Student: The target is a DUF6922 domain-containing protein from Bacteroidota: MQHDSGILSQFSKHLFWDIDTFELDINVHAKFIISKVIQYGNYTDWKLLVKCYGINLIVKNAQKIRELDKRTASFLAIIGEVPKASFLCYSTKPSTPKHWGF

The starting binder is this nanobody: QVQLVESGGGLVQAGGSLRLSCTASGRNASILAAAWFRQAPGKEREFLATVRWRTGYKYYMDSVKGRFTISRDKGKNTVYLQMDSLKPEDTAVYYCTARLNRLSFENYWGQGTQVTVSS

Computed backbone of the complex, before any changes:
């Protein structure tokens, strides 16, 4: 039996530098995979990610990433048709309105 | 608690070499994998190389392959980056990072060390 179904192996190898891909499940670890690709992936990785999950699920998970680059979040807000304020990386509290977004 | 501390950065002439070190303080850290990233001014942080702690397996980005060598010393909880044939475009803050816990995908990050390569 073939262990490697191919979908995870199609992503750039550097994305999973800290974990063996046989430990990853495309459904169970969606947040982890999305996080790696939107932060460190190339255009080909992004296209594959959209194929795997679709824009809405990608945006839903990205909203929860506190350390996400704000330029990436702005792009995702546009294509996902959601407010920039819905992303944790933009969250500010009245007592800490600084670049300390997490 | 584990902290990662980089050292070895500095100013070097093009064509020169530097060796970066990154030590996990606390000695009880169970490093699973370690990696080096860098960030040049105005650019996104980029992955350079990784080493798996148990096996010693290494992977390099093409931009540094053949010039940079990652290694580790398990007894010292230290990961190294030997940088040879340095170019001005290698000028950046270099960060080490590690995964320490099989049950968490979070990485620990160092504060970074500046490398400046002059022409």
């Amino acid at each position: 039996m073939q262990h490697d179904s191919g979908i995870l192996s199609q992503f750039s190898k550097h994305l999973f530098w800290d974990i063996d891909t046989f430990e990853l499940d495309i459904n169970v670890h969606a947040k982890f995979i999305i996080s790696k690709v939107i932060q460190y992936g190339n255009y080909t990785d992004w296209k594959l990610l959209v194929k795997c999950y679709g824009i809405n699920l990608i945006v839903k998970n990205a909203q929860k990433i506190r350390e996400l680059d704000k330029r990436t979040a702005s792009f995702l807000a546009i294509i996902g048709e959601v407010p920039k304020a819905s992303f944790l990386c933009y969250s500010t509290k009245p007592s800490t309105p600084k670049h300390w977004g997490f | 608690q584990v902290q990662l501390v980089e050292s070895g950065g500095g100013l070097v002439q093009a064509g020169g070499s530097l060796r970066l070190s990154c030590t996990a303080s606390g000695r009880n850290a169970s490093i699973l994998a370690a990696a080096w990233f860098r960030q040049a001014p105005g650019k996104e942080r980029e992955f350079l190389a990784t080493v798996r702690w148990r096996t010693g397996y290494k992977y390099y980005m093409d931009s540094v392959k053949g010039r940079f060598t990652i290694s580790r010393d398990k007894g010292k909880n230290t990961v190294y980056l030997q940088m040879d044939s340095l170019k001005p475009e290698d000028t950046a803050v270099y960060y080490c990072t590690a995964r320490l816990n099989r049950l968490s995908f979070e990485n620990y990050w160092g504060q970074g060390t500046q490398v400046t390569v002059s022409s």

Numbering each chain sequentially, how do they sit together?

Tutor: The binder's A33, A35, F37, F47, T50, T97 and N107 surround the target's loop residue W17. Binder R52, R99 and N107 make polar contacts along that loop, F47, Y59 and M61 meet the target's helical H14, and F105 rests against target I19, L24, H29 and F32. All structures and outcomes here are computed, with no experiment behind them. Each candidate mutates the template, meaning the best design so far.

Student: Which better describes the binder with R52K, F105Y and N107K: stronger than the template, or weaker?

Tutor: Much weaker, by prediction, with no reliable pose. The mutations disturb R52's bonds to the target loop, F105's largely hydrophobic contacts and N107's hydrogen bond to target D18 all at once, so none can be singled out.

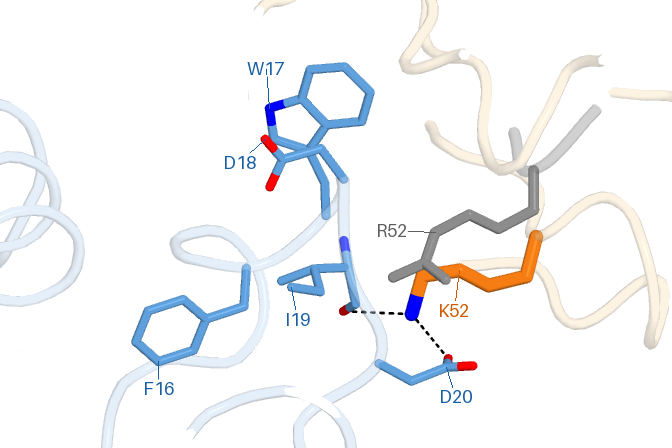
R52K beside target F16 through D20, with the old side chain gray, the new one orange and target residues blue. The close-ups each come from a single predicted structure, whose polar contacts are dashed; only those that persist from model to model count as bonds in the text.

Student: Is the T50S variant a stronger or weaker binder?

Tutor: Stronger, as modelled, and it becomes the template. This CDR2 position touches target W17 with either residue. Serine keeps the hydroxyl and drops a methyl, perhaps giving the bulky indole more room.

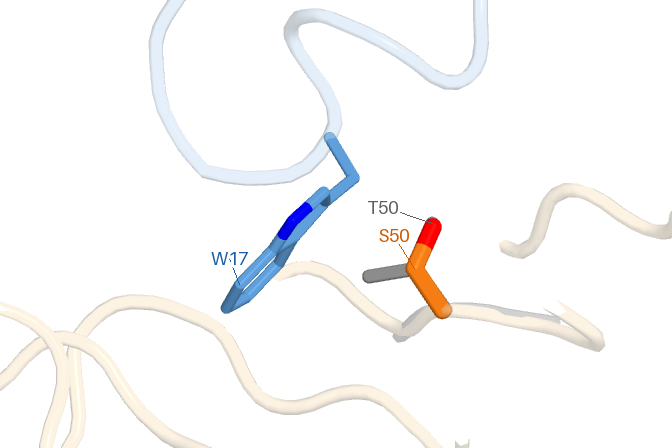
T50S next to target W17.

Student: What is your best estimate for R99F?

Tutor: It weakens binding, by this estimate. In CDR3, R99 hydrogen-bonds to the backbone of target D18 and touches D18 and I19. Phenylalanine lies against W17 and D18 but cannot donate that bond, which probably explains the loss.

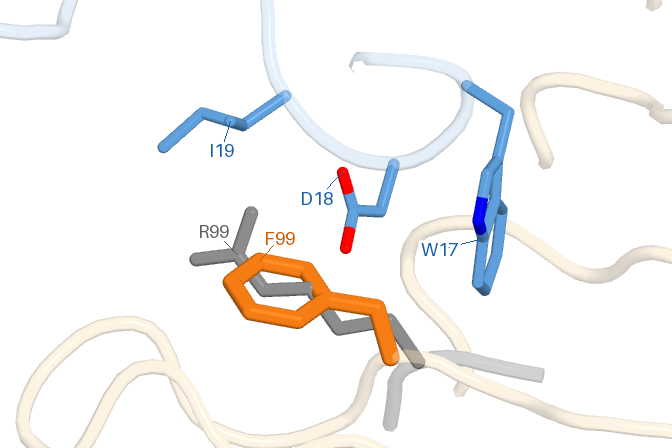
R99F with target W17, D18 and I19.

Student: Evaluate the effect of R52K alone on affinity.

Tutor: No discernible change is predicted, so the template keeps arginine. Lysine in this CDR2 position loses the hydrogen bonds to the backbone of target F16, W17 and I19, yet retains the I19 contact and the salt bridge with D20. That suggests the charge matters more than those bonds.

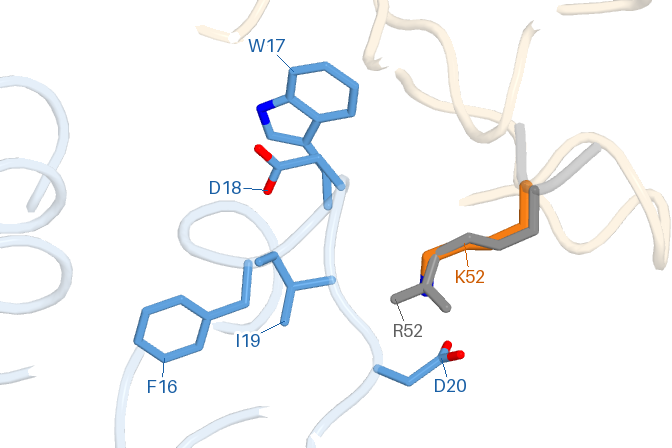
R52K alongside target F16 through D20.

Student: Which describes A34T with R52Y and T97Y, stronger or weaker?

Tutor: Far weaker in the model, which finds no dependable arrangement. Binder A34 only grazes target W17, but R52Y removes the charge facing D20, and T97Y puts a large ring beside W17. Either could be responsible.

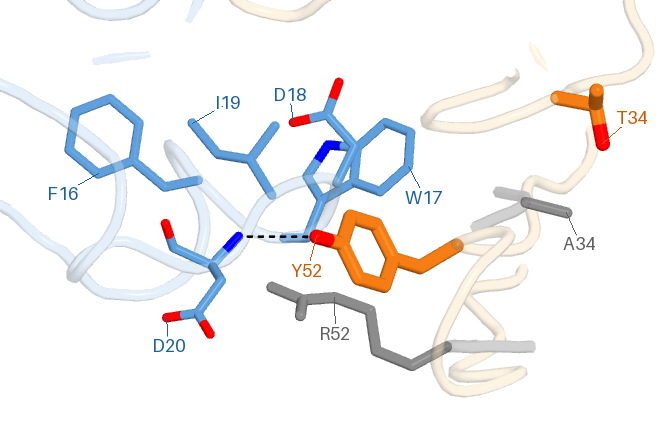
R52Y and A34T near target F16 through D20.

Student: Is A29V stronger or weaker than the template?

Tutor: Predicted stronger, so it is carried forward. Neither residue at this CDR1 position makes lasting contact with the target, although binder R52 now also touches target D18. Valine might steady CDR1, but the contacts don't establish a cause.

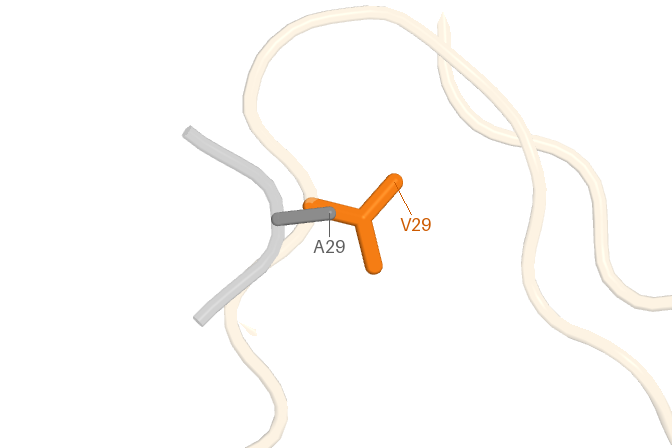
A29V, with no target residue close enough to draw.

Student: Could you estimate whether A33P strengthens, weakens or preserves binding?

Tutor: It greatly weakens it, by this estimate, leaving the placement uncertain. A33, in CDR1, sits against target W17 and D18. Proline restricts the backbone and lacks an amide hydrogen, so it may distort this wall of the pocket.

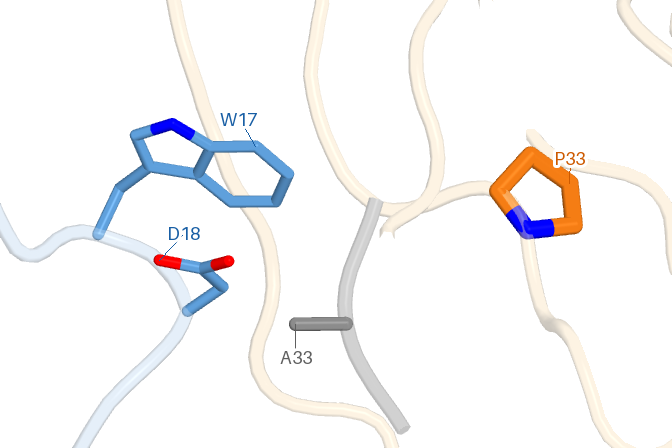
A33P laid onto the earlier design's pose, with target W17 and D18.

Student: How do R52K, Y59Q and E106S together affect affinity?

Tutor: Predicted affinity decreases. K52 keeps the salt bridge to target D20 without the backbone bonds, and position 106 stays clear of the target. In CDR2, Y59 touches target K13 and H14, whereas glutamine reaches only K13. Since R52K alone is neutral on an earlier template, losing the ring against H14 is a plausible but unisolated cause.

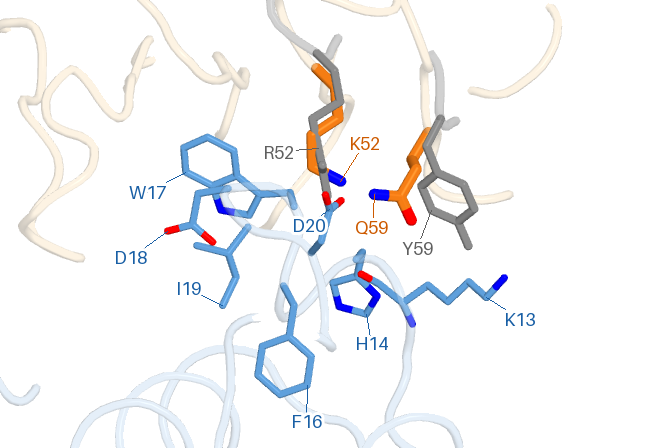
R52K and Y59Q with target K13, H14 and F16 through D20.

Student: Which fits Y59R with T97K and E106L, a stronger binder or a weaker one?

Tutor: A much weaker one is expected, and no trustworthy pose emerges. Position 106 has no steady contact to lose, but the other mutations bring positive charge toward target K13 and into the space around W17. Both could be unfavorable.

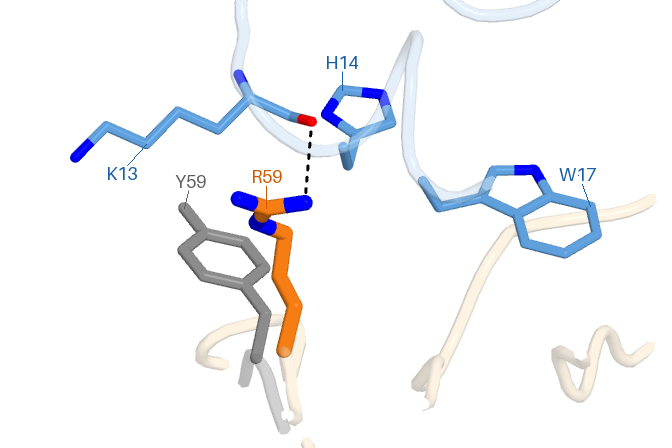
Y59R near target K13, H14 and W17.

Student: Is the variant with R52K, Y59F and R99F stronger or weaker?

Tutor: Far weaker, by prediction. F59 still meets target K13 and H14, but K52 holds only its D20 salt bridge. F99 touches W17, D18 and I19 while losing arginine's D18 backbone bond and its salt bridge to target E23, which binder R102 takes up. Giving up both arginines' backbone bonds may be costlier than losing either alone.

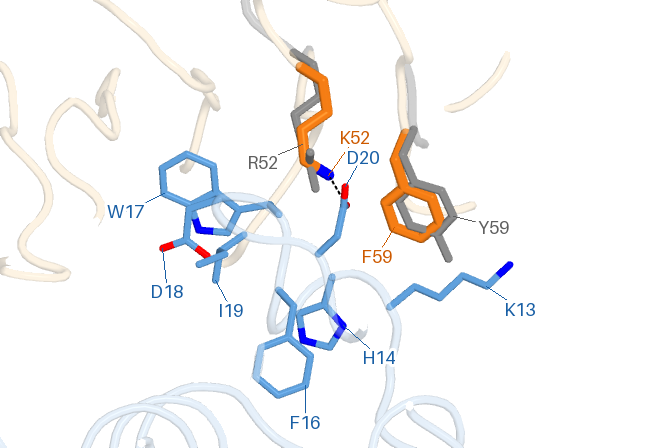
R52K and Y59F with target K13, H14 and F16 through D20.

Student: Your best estimate for T97R?

Tutor: It weakens binding sharply, by this estimate. Arginine at the base of CDR3 still touches target W17, as threonine does, but binder R52 loses its contact with D18. A long, charged side chain probably fits poorly in the tryptophan's pocket.

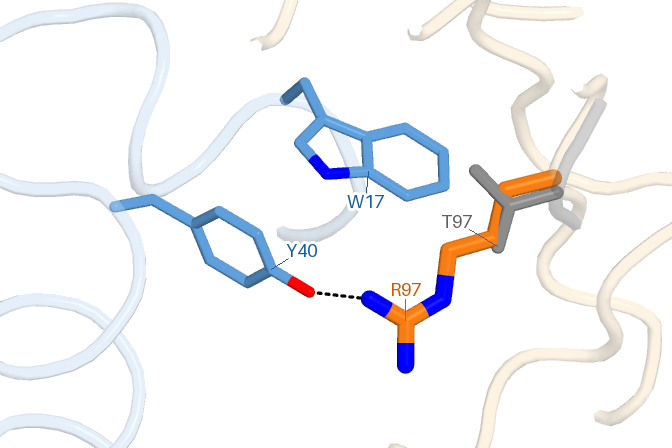
T97R with target W17 and Y40.

Student: Evaluate the effect of N107D.

Tutor: Computed affinity falls steeply. In the template, N107 of CDR3 touches target W17 and hydrogen-bonds to both D18 and K36. Aspartate keeps only K36, as a salt bridge, and the binder shifts. R99 trades its D18 backbone bond and E23 salt bridge for a D18 salt bridge, and F105 leaves I19. New ion pairs apparently cannot replace an amide that suits both an acid and a base.

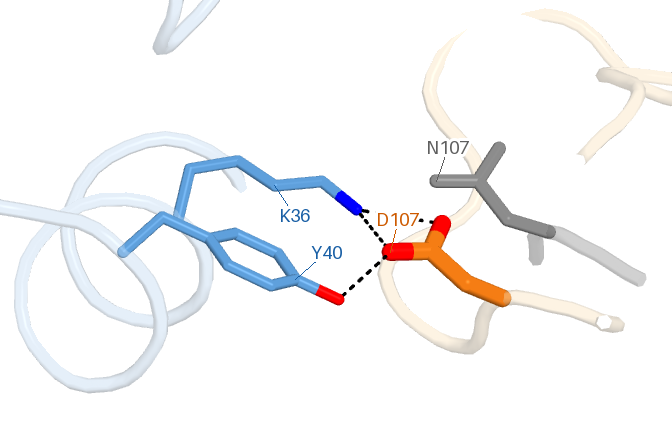
N107D with target K36 and Y40, the old binder laid onto the new pose.

Student: Which better describes T97E, stronger or weaker?

Tutor: Weaker, as modelled. Glutamate still meets target W17, but binder N107 loses W17, R52 loses D18, and R102 replaces R99 at E23. With both charges faring poorly here, the position seems to favor something compact and neutral.

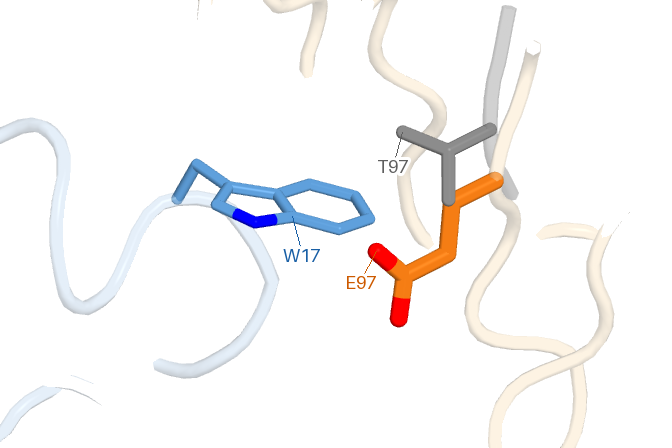
T97E beside target W17.

Student: Is A35V with T97M and A98Y stronger or weaker?

Tutor: Predicted much weaker, with no clear docking. Binder A35 and T97 line the pocket for target W17, and A98 just brushes that residue. All of them grow, so crowding is likely, though their shares are unknown.

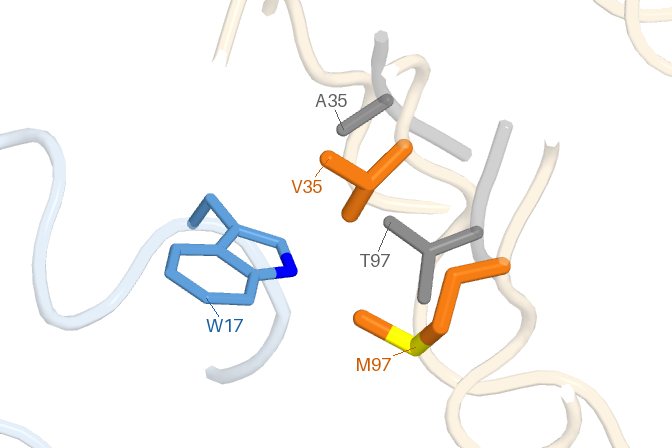
A35V and T97M around target W17.

Student: Does N107K alone strengthen, weaken or preserve binding, by your estimate?

Tutor: It is estimated to weaken it greatly. Lysine still touches target W17, but loses the hydrogen bonds to D18 and K36 and sets its positive charge near K36. Binder F105 also loses L24. Like the aspartate result, this points to a need for a neutral polar group.

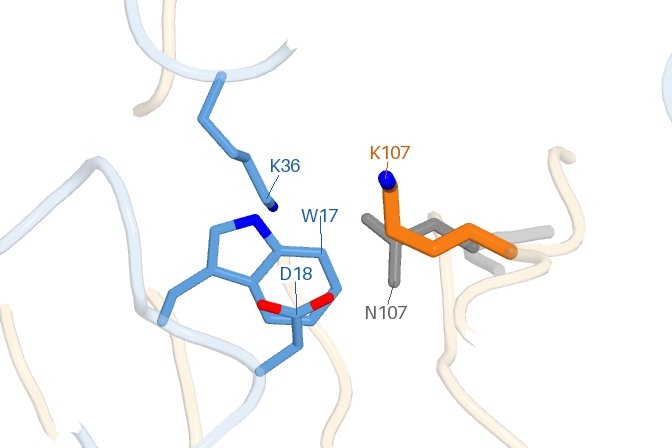
N107K with target W17, D18 and K36.

Student: What does S50D do to affinity?

Tutor: Predicted affinity drops a long way, and the complex has no convincing pose. Serine sits against target W17, where a carboxylate would probably be costly to shield from water.

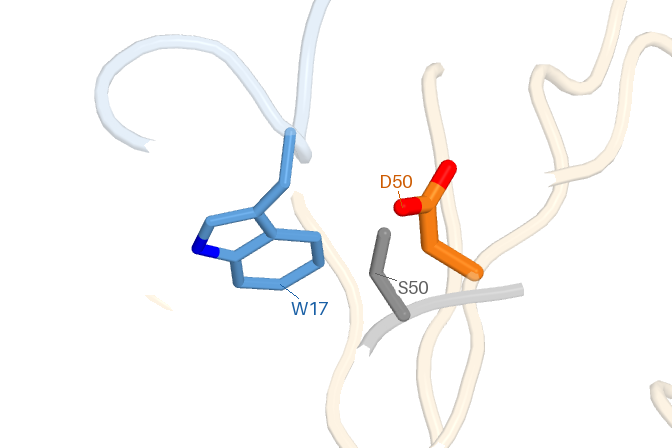
S50D next to target W17.

Student: Which describes A34V with N101S and E106K, stronger or weaker?

Tutor: Stronger, by prediction, and all three enter the template. Valine at CDR1 position 34 only skims target W17, as alanine does, while CDR3 positions 101 and 106 make no persistent contact before or after. Loop support or overall charge might contribute, but the contacts don't explain the gain or credit any one mutation.

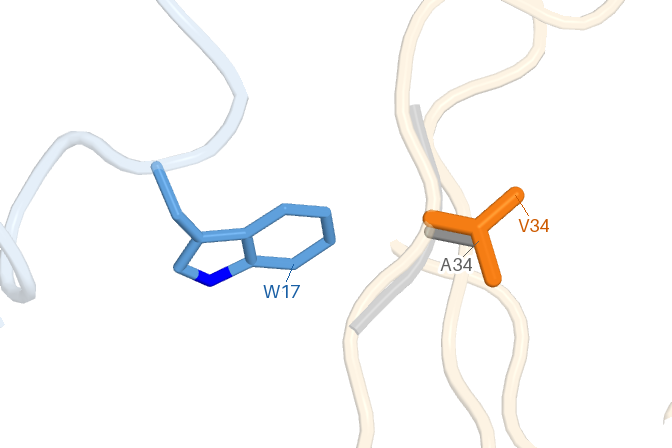
A34V near target W17.

Student: Is A33I with S50A and T97H stronger or weaker?

Tutor: Far weaker in the prediction, with no settled binding mode. All three positions touch target W17, and A33 also touches D18. Added bulk at 33 and 97 may crowd the pocket, and position 50 loses its hydroxyl, but these effects cannot be separated.

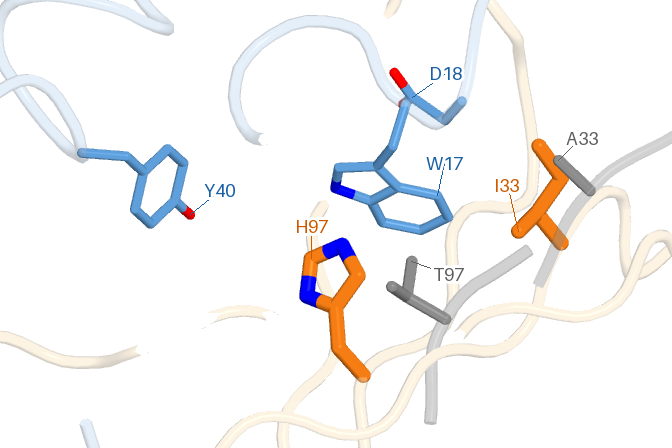
A33I and T97H with target W17, D18 and Y40.

Student: Which design is best overall?

Tutor: The one carrying A29V, A34V, T50S, N101S and E106K. Its predicted binding is far better than the start's, and its interface is modelled with confidence: QVQLVESGGGLVQAGGSLRLSCTASGRNVSILAVAWFRQAPGKEREFLASVRWRTGYKYYMDSVKGRFTISRDKGKNTVYLQMDSLKPEDTAVYYCTARLSRLSFKNYWGQGTQVTVSS

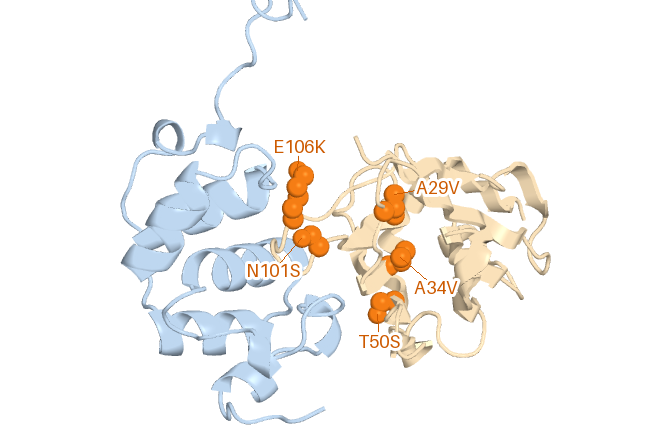
The final complex, with the target pale blue, the binder pale orange and side chains that differ from the start as orange spheres.

Student: So what does this target want from a binder?

Tutor: The predictions favor a roomy, uncharged pocket for target W17, with small residues at binder 33, 35, 50 and 97 beside the aromatic F37 and F47. Serine does best among the residues tried at 50.

Around that pocket, they favor a positive charge at binder 52 for target D20, arginine at 99 for the D18 backbone and E23, and asparagine at 107 to bridge D18 and K36. The best design also keeps Y59 against target K13 and H14, and F105 against I19, L24, H29 and F32, although neither is mutated alone. Positions with little or no contact, such as 29, can offer gains too.

They argue against proline at 33, an acid at 50, either charge at 97 or 107, phenylalanine at 99 and, less certainly, added bulk in the walls around W17.